A nanobody against a bacterial DUF4258 domain

The site on this bacterial DUF4258 domain-containing protein posed a mixed chemical problem. Hydrophobic side chains from a helix and neighbouring strands lay among lysines, glutamates and an arginine, so a binder had to cover greasy surface without stranding charges. All structures and binding changes described here were predicted by computation, not observed.

The target sequence: MPVAASYLFEVSTPLGFLVRTTASYWALIEEKHPEIAGQQVEVQTCLRSPEQIRQSKQESTVYLFYRSRPPYHLCVIVKRLNDTGFVITCYVTDKIKEGDKIWPTSE

The starting nanobody: QVQLQESGGGLVEAGGSLRLSCLGSGLFSSLIDLGWFRQAPGKEREFVASILSVGGSTNYADSVKGRFTISRDNAKNTVYLQMSSLKPEDTAVYYCAGGAPDEEVVWGQGTQVTVSS

Predicted structure:
């Protein structure tokens, strides 16, 4: 039983892996982005039910999850490590950054 | 286990410059989000600047934007904060902090910056 961290949340994503964060890491995100404070549910929803997911061209293990928050977007940035991922940061933005859209898939 | 140690603080006149360094030991490469925070006497700790491990994406508090620059040298396991156009309001203890997957956030012990008028 690892005792290094207690997870604040773990959620499934459409990419088939779980994404998690710890309470201390989430507190760091809230300090960086005060507009995210108190918005854990919205972040979890963005991870479970994004409108699109883009893969970073600079780092293939980095994914950007977007969900509309009119007139803006909620962006949750995730780093994947094999079968799990973790939240790097999140913020509200009016822009969808460059990257390759990988979800929804084109059938 | 990662440990962070700040250096470069000191006394500087308003309008002056300082460069803070944050040296990491242990698994420094496991830190994905590194940043600087500061706390002035009697105030809450506040965010200053951060840099992601990948892509070099940076973020700054509005109060320091245009005056402070964060950078990272992975070969030296070091994060820097270049401060310029310093103001007395920048007087604080500056802390380096880093986040890693499945671990608690790591904090340094802090370095004092004092800006005299």
């Amino acid at each position: 039983m690892p005792v290094a961290a207690s997870y604040l949340f773990e959620v499934s994503t459409p990419l088939g892996f779980l994404v998690r964060t710890t309470a201390s890491y989430w507190a760091l995100i809230e300090e960086k982005h005060p507009e995210i404070a108190g918005q854990q549910v919205e972040v979890q929803t963005c991870l479970r039910s994004p409108e699109q997911i883009r893969q970073s061209k600079q780092e293939s293990t980095v994914y950007l999850f977007y969900r509309s928050r009119p007139p803006y977007h909620l962006c949750v940035i995730v780093k994947r490590l094999n079968d799990t991922g973790f939240v790097i940061t999140c913020y509200v933005t009016d822009k969808i950054k460059e990257g390759d859209k990988i979800w929804p898939t084109s059938e | 286990q990662v440990q962070l140690q700040e250096s470069g603080g000191g006394l500087v006149e308003a309008g002056g410059s300082l460069r803070l360094s944050c040296l990491g030991s242990g698994l420094f490469s496991s830190l994905i989000d590194l940043g600087w925070f500061r706390q002035a006497p009697g105030k809450e700790r506040e965010f200053v600047a951060s840099i992601l491990s990948v892509g070099g994406s940076t973020n700054y508090a509005d109060s320091v934007k245009g005056r402070f620059t964060i950078s990272r040298d992975n070969a030296k396991n070091t994060v820097y904060l270049q401060m310029s156009s310093l103001k007395p309001e920048d007087t604080a203890v500056y802390y380096c902090a880093g986040g890693a997957p499945d671990e608690e956030v790591v904090w340094g012990q802090g370095t004092q910056v004092t800006v005299s008028s």

Numbering is sequential along each chain, without an antibody scheme. Every replacement was in the binder and was made on the template, the best design at that point.

The first round, I32L, changed a CDR1 isoleucine that rested on target Phe86 and Ile88. It shifted predicted binding strongly in the favorable direction and became the template. Leu32 lay against target Tyr25 and Lys79, while binder Glu104 picked up target Ala5. Moving the branch point one carbon outward probably let the same hydrophobic bulk fit better.

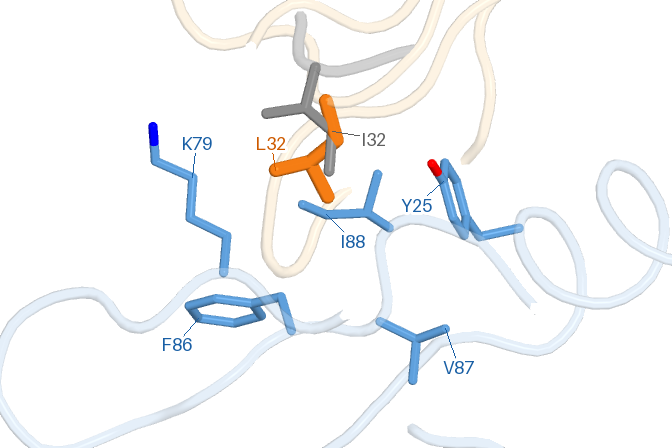
I32L with target Tyr25, Lys79, Phe86 and Ile88, the old side chain in gray, the new in orange and target residues in blue. In every panel, a dashed line is a polar contact in that particular model; the discussion ignores those that don't recur across predictions.

G98R put arginine in place of a CDR3 glycine that grazed target Leu28. The predicted binding outlook was sharply negative. No reliable pose emerged; a long, charged side chain may have found no room beside that leucine.

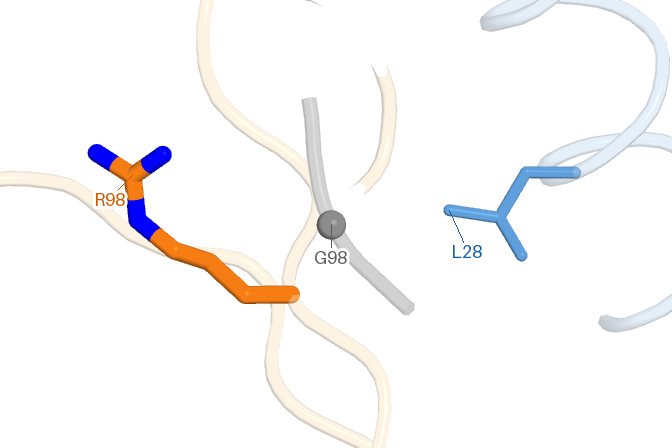
G98R with target Leu28.

Next came L52I with G99S. Leu52 in CDR2 brushed target Lys32 and Ile88, and Gly99 in CDR3 brushed target Tyr25. With both applied, binding was expected to weaken greatly. The complex could not be modelled confidently, and neither replacement could be blamed alone.

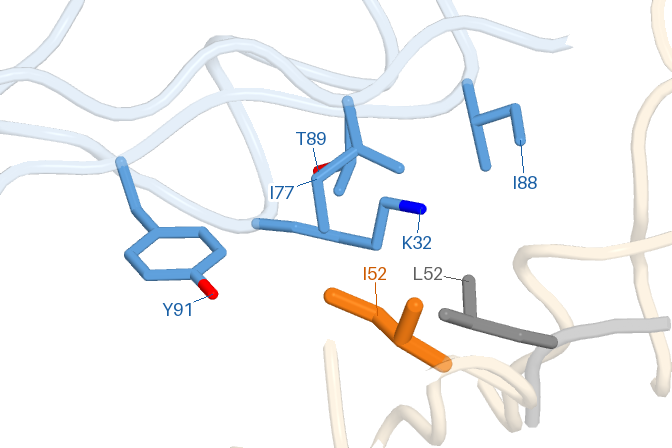
L52I with target Lys32, Ile77, Ile88 and Thr89.

P101V replaced the CDR3 proline lying on target Leu81 and Phe86. Its predicted affinity came out far behind the template's. Valine kept both partners, and binder Phe47 and Asn59 gained contacts, but binder Asp102 and Glu104 lost their packing on target Tyr7 and Ala5. The proline ring probably shaped the loop for its neighbours.

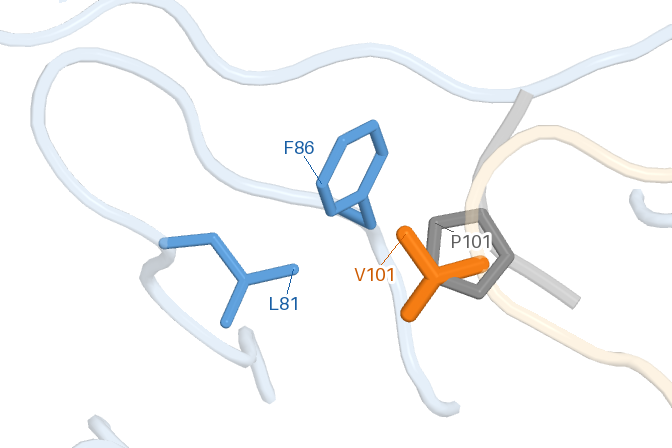
P101V with target Leu81 and Phe86.

One round combined D33I, G55P, G99D and E104L. Asp33 formed a salt bridge with target Lys32, the glycines lightly touched target Gln58 and Tyr25, and Glu104 met target Ala5 and hydrogen-bonded to Ser24. This variant was predicted to underperform the template badly, and its placement was uncertain. Removing two polar partners was one plausible cause among several.

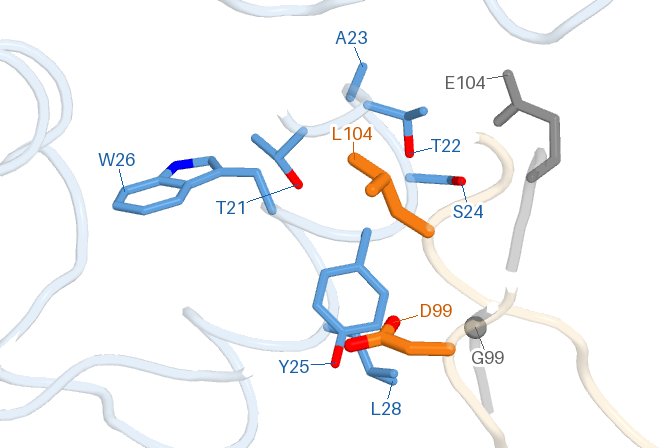
E104L and G99D laid onto the earlier design's pose, with target Ser24, Tyr25 and Leu28.

G55H tested that CDR2 glycine near target Gln58 on its own. Modelled binding was diminished. His55 hydrogen-bonded to target Ser56 and leaned on Gln58, so the new contacts did not explain the loss.

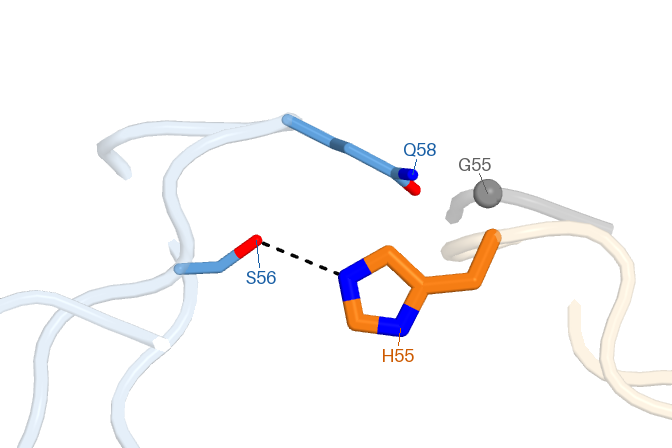
G55H with target Ser56 and Gln58.

G56R and N59D followed, both in CDR2. Gly56 had no lasting contact, and Asn59 skimmed target Lys32 and His33. The pair shifted predicted binding favorably and joined the template. Arg56 found no steady partner and Asp59 only skimmed target His33. Binder Ser50 gained a hydrogen bond to target Lys32, although binder Asp102 lost one to Tyr7 and Glu104 left Ala5. Extra negative charge near the lysine may have helped, but the replacements were not separated.

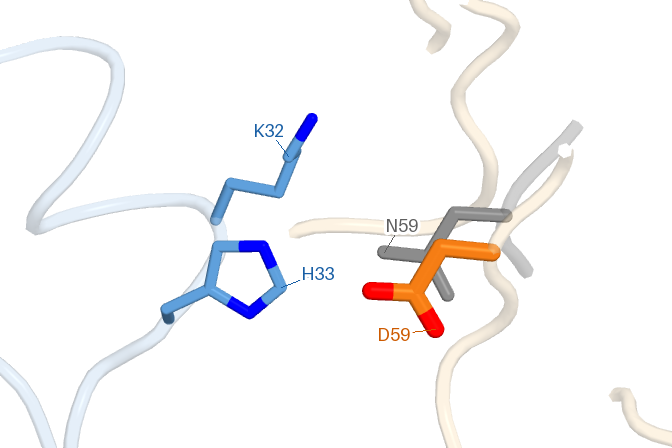
N59D with target Lys32 and His33.

D33E lengthened the acid paired with target Lys32. The predicted outlook was negative. The salt bridge survived, but binder Leu32 lost the packing it by then had on target Ile88. The extra methylene probably nudged CDR1 out of position.

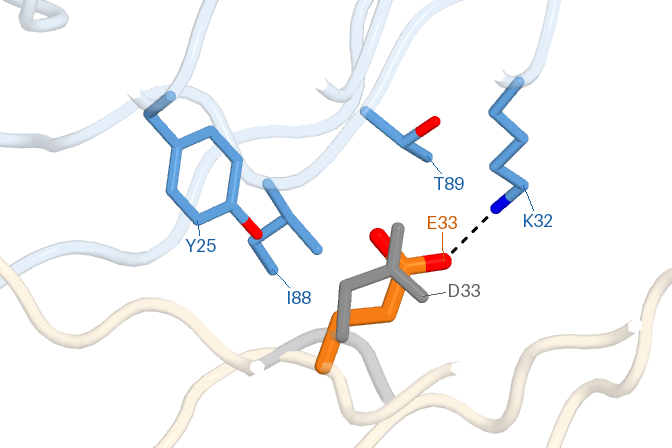
D33E with target Tyr25, Lys32, Ile88 and Thr89.

L52I returned with G99W, A100W and E104N. Leu52 now rested on target Ile88, Gly99 and Ala100 lay loosely by target Tyr25, and Glu104 hydrogen-bonded to target Ser24. Binding was expected to weaken severely. Trp99 reached target Tyr25 and Phe86, but the other three new residues held no steady contact. The pose moved, and while binder Asp33 gained a hydrogen bond to target Tyr25, the links from binder Ser50, Asp102 and Val105 to target Lys32, Arg20 and Ser24 broke. The added bulk may have levered the nanobody aside.

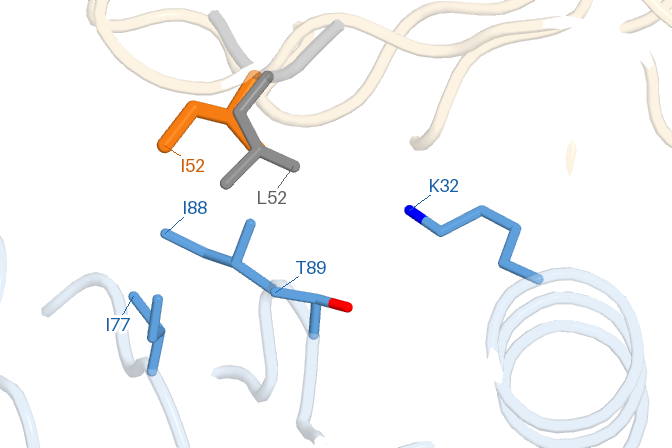
L52I with target Lys32, Ile77, Ile88 and Thr89.

G99S was then paired with D102T. Gly99 grazed target Tyr25 and Leu28, while Asp102 made a salt bridge to target Arg20 and a main-chain hydrogen bond with Ala5. Predicted affinity came out far behind, with no dependable pose. Threonine could not supply the charge for Arg20, though the serine may also have contributed.

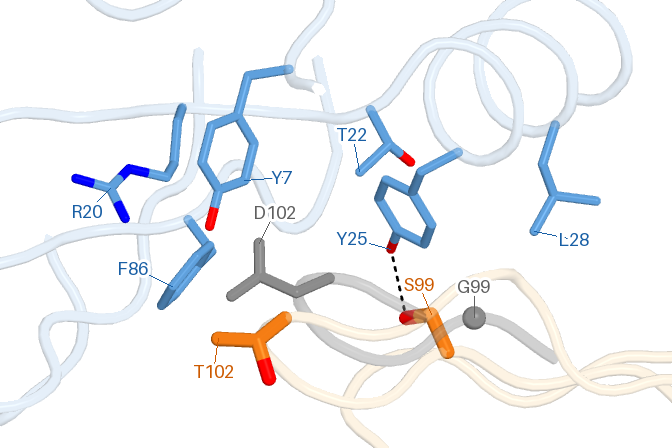
D102T and G99S with target Tyr7, Arg20, Tyr25 and Leu28.

G99W with P101V altered the same glycine and the proline on target Leu81 and Phe86. This binder fell far short of the template in predicted binding and had no convincing placement. P101V had already been costly alone, so the tryptophan's share was unclear.

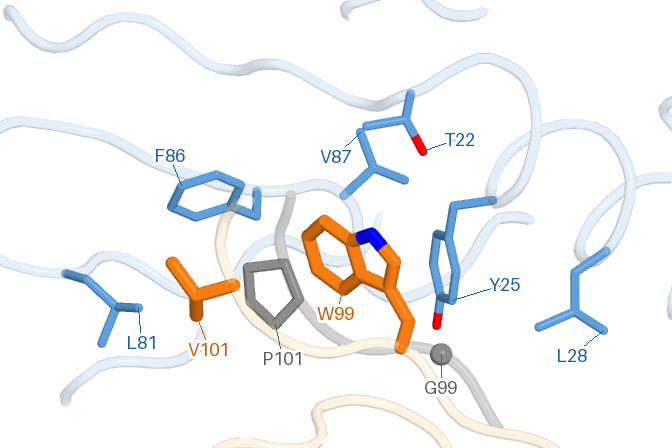
P101V and G99W with target Tyr25, Leu28, Leu81 and Phe86.

Another round brought L34M, G55L, S57G and V105S. Leu34 had no steady contact, Gly55 brushed target Gln58, and Ser57 hydrogen-bonded to target Lys97. Val105 lay on target Ser24 and Leu28, its backbone bonded to Ser24. Modelled binding was enhanced, and all four entered the template. Met34 and Gly57 made no lasting contact, but Leu55 reached target Val62 and Ile77. Ser105 gave up Leu28, kept its backbone bond and added a hydrogen bond to the Ser24 main chain. The new hydrophobic cover and extra bond were plausible contributors, though neither was isolated.

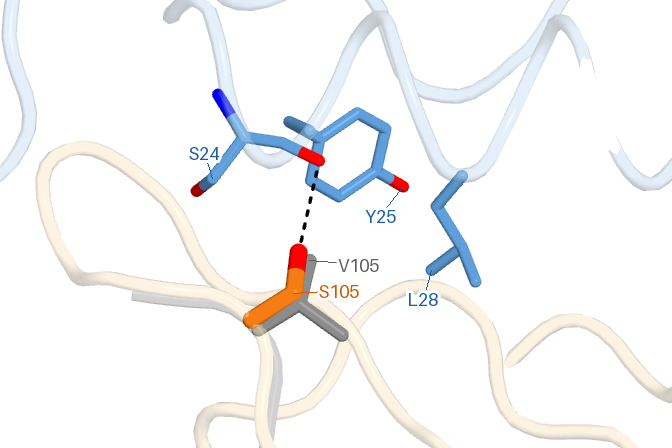
V105S with target Ser24, Tyr25 and Leu28.

D33N, D59A, G99E and E103R rearranged the charges. Asp33 paired with target Lys32, Asp59 hovered by Lys32 and His33, Gly99 by Tyr25 and Leu28, and Glu103 by Ala5, Thr22 and Ser24. Together they shifted predicted binding very unfavorably, leaving no trustworthy pose. Stripping two acids from around the target lysine may have been part of the cost.

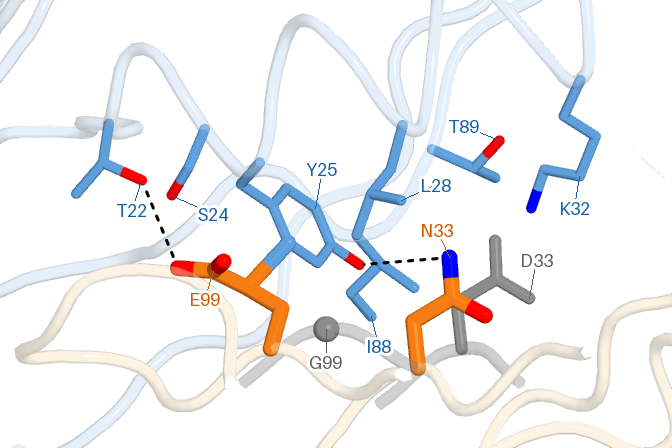
D33N and G99E with target Tyr25, Leu28 and Lys32.

S50G and S105Q replaced the serines hydrogen-bonded to target Lys32 and Ser24, respectively. The predicted outlook was strongly negative, and the model settled on no clear pose. Glycine had no hydroxyl for the lysine, and glutamine may have been too long for a spot that accepted valine and serine.

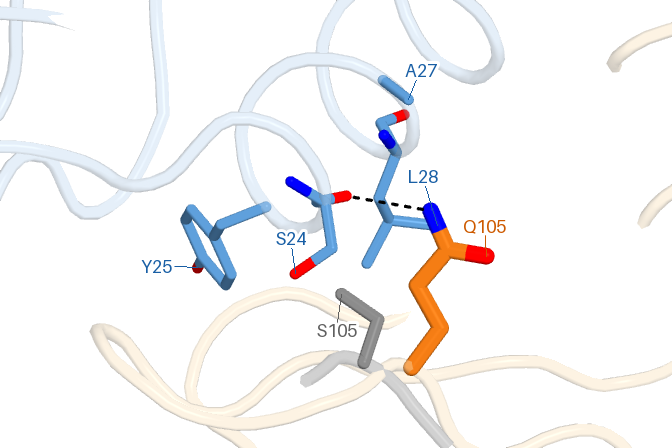
S105Q with target Ser24, Tyr25 and Leu28.

D59L changed only the aspartate at the fringe of target Lys32 and His33. Binding was expected to weaken greatly. Leu59 pressed on both residues, but binder Ser50 lost its hold on Lys32, and binder Asp102 traded its main-chain bond with target Ala5 for packing on Tyr7. A greasy group probably disrupted the lysine's polar surroundings.

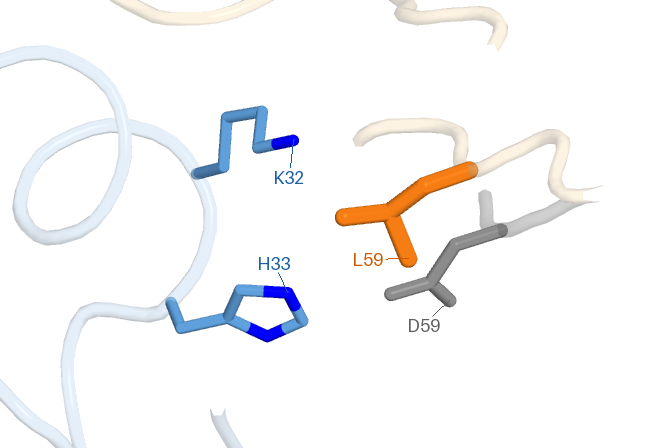
D59L with target Lys32 and His33.

D33G came with R56V; Asp33 bridged to target Lys32, and Arg56 had no steady partner. Predicted affinity came out far behind. Gly33 merely brushed target Tyr25, while Val56 packed on target Gln58 and bonded to it through the backbone. Other contacts reshuffled, with binder Leu52 leaving target Thr89. The missing salt bridge was a likely cause, though not tested alone.

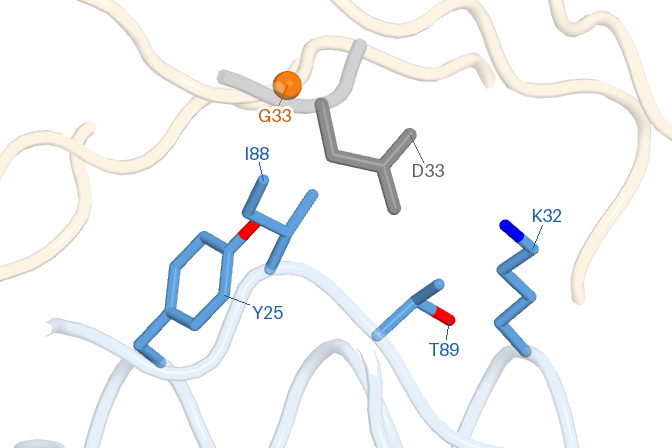
D33G with target Tyr25, Lys32, Ile88 and Thr89.

L55F and P101S changed the leucine on target Val62 and Ile77 and the proline on target Leu81 and Phe86. The variant was predicted to underperform the template by a wide margin and could not be placed reliably. Serine offered neither proline's rigidity nor its hydrophobic surface, which may have mattered, and the phenylalanine's effect remained unresolved.

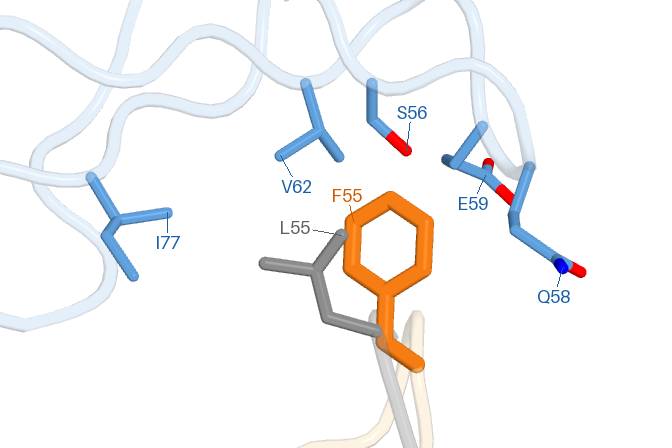
L55F laid onto the earlier design's pose, with target Gln58, Val62 and Ile77.

The best design therefore carried I32L, L34M, G55L, G56R, S57G, N59D and V105S. It had a confidently modelled interface and was predicted to bind far better than the starting nanobody.

Its sequence: QVQLQESGGGLVEAGGSLRLSCLGSGLFSSLLDMGWFRQAPGKEREFVASILSVLRGTDYADSVKGRFTISRDNAKNTVYLQMSSLKPEDTAVYYCAGGAPDEESVWGQGTQVTVSS

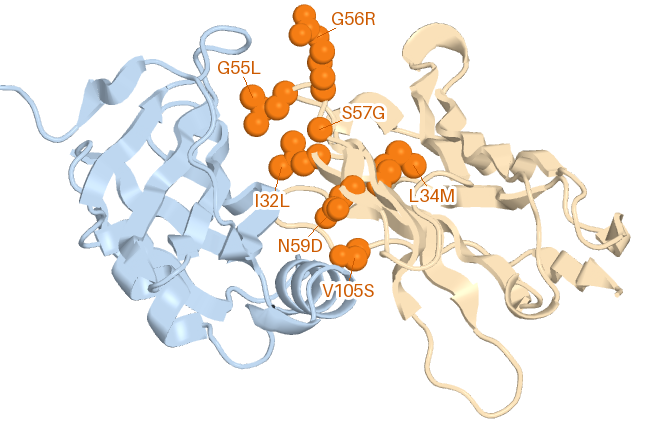
The whole final complex, with the target pale blue, the binder pale orange and side chains that differ from the start as orange spheres.

For this target, the predictions favored well-fitted aliphatic groups on the hydrophobic surface: binder Leu32 on target Tyr25, Phe86 and Ile88, Leu52 on Ile88 and Thr89, Leu55 on Val62 and Ile77, and Pro101 on Leu81 and Phe86. Around target Lys32 they favored short polar side chains, namely binder Asp33 and Ser50, with Asp59 nearby. Binder Asp102 supplied an acid for target Arg20, and the small Ser105 bonded to target Ser24. The framework, never varied, added a salt bridge from Arg45 to target Glu31 and aromatic packing from Phe37, Phe47 and Trp107 along the same helix.

The predictions argued against lengthening or removing the acid at binder position 33, putting leucine at 59, histidine at 55 or arginine at 98, and giving up Pro101. Gly99 also seemed best kept, since every variant that changed it fared much worse, although always alongside other replacements. New contacts alone were a poor guide to predicted binding, particularly when established ones were lost in making them.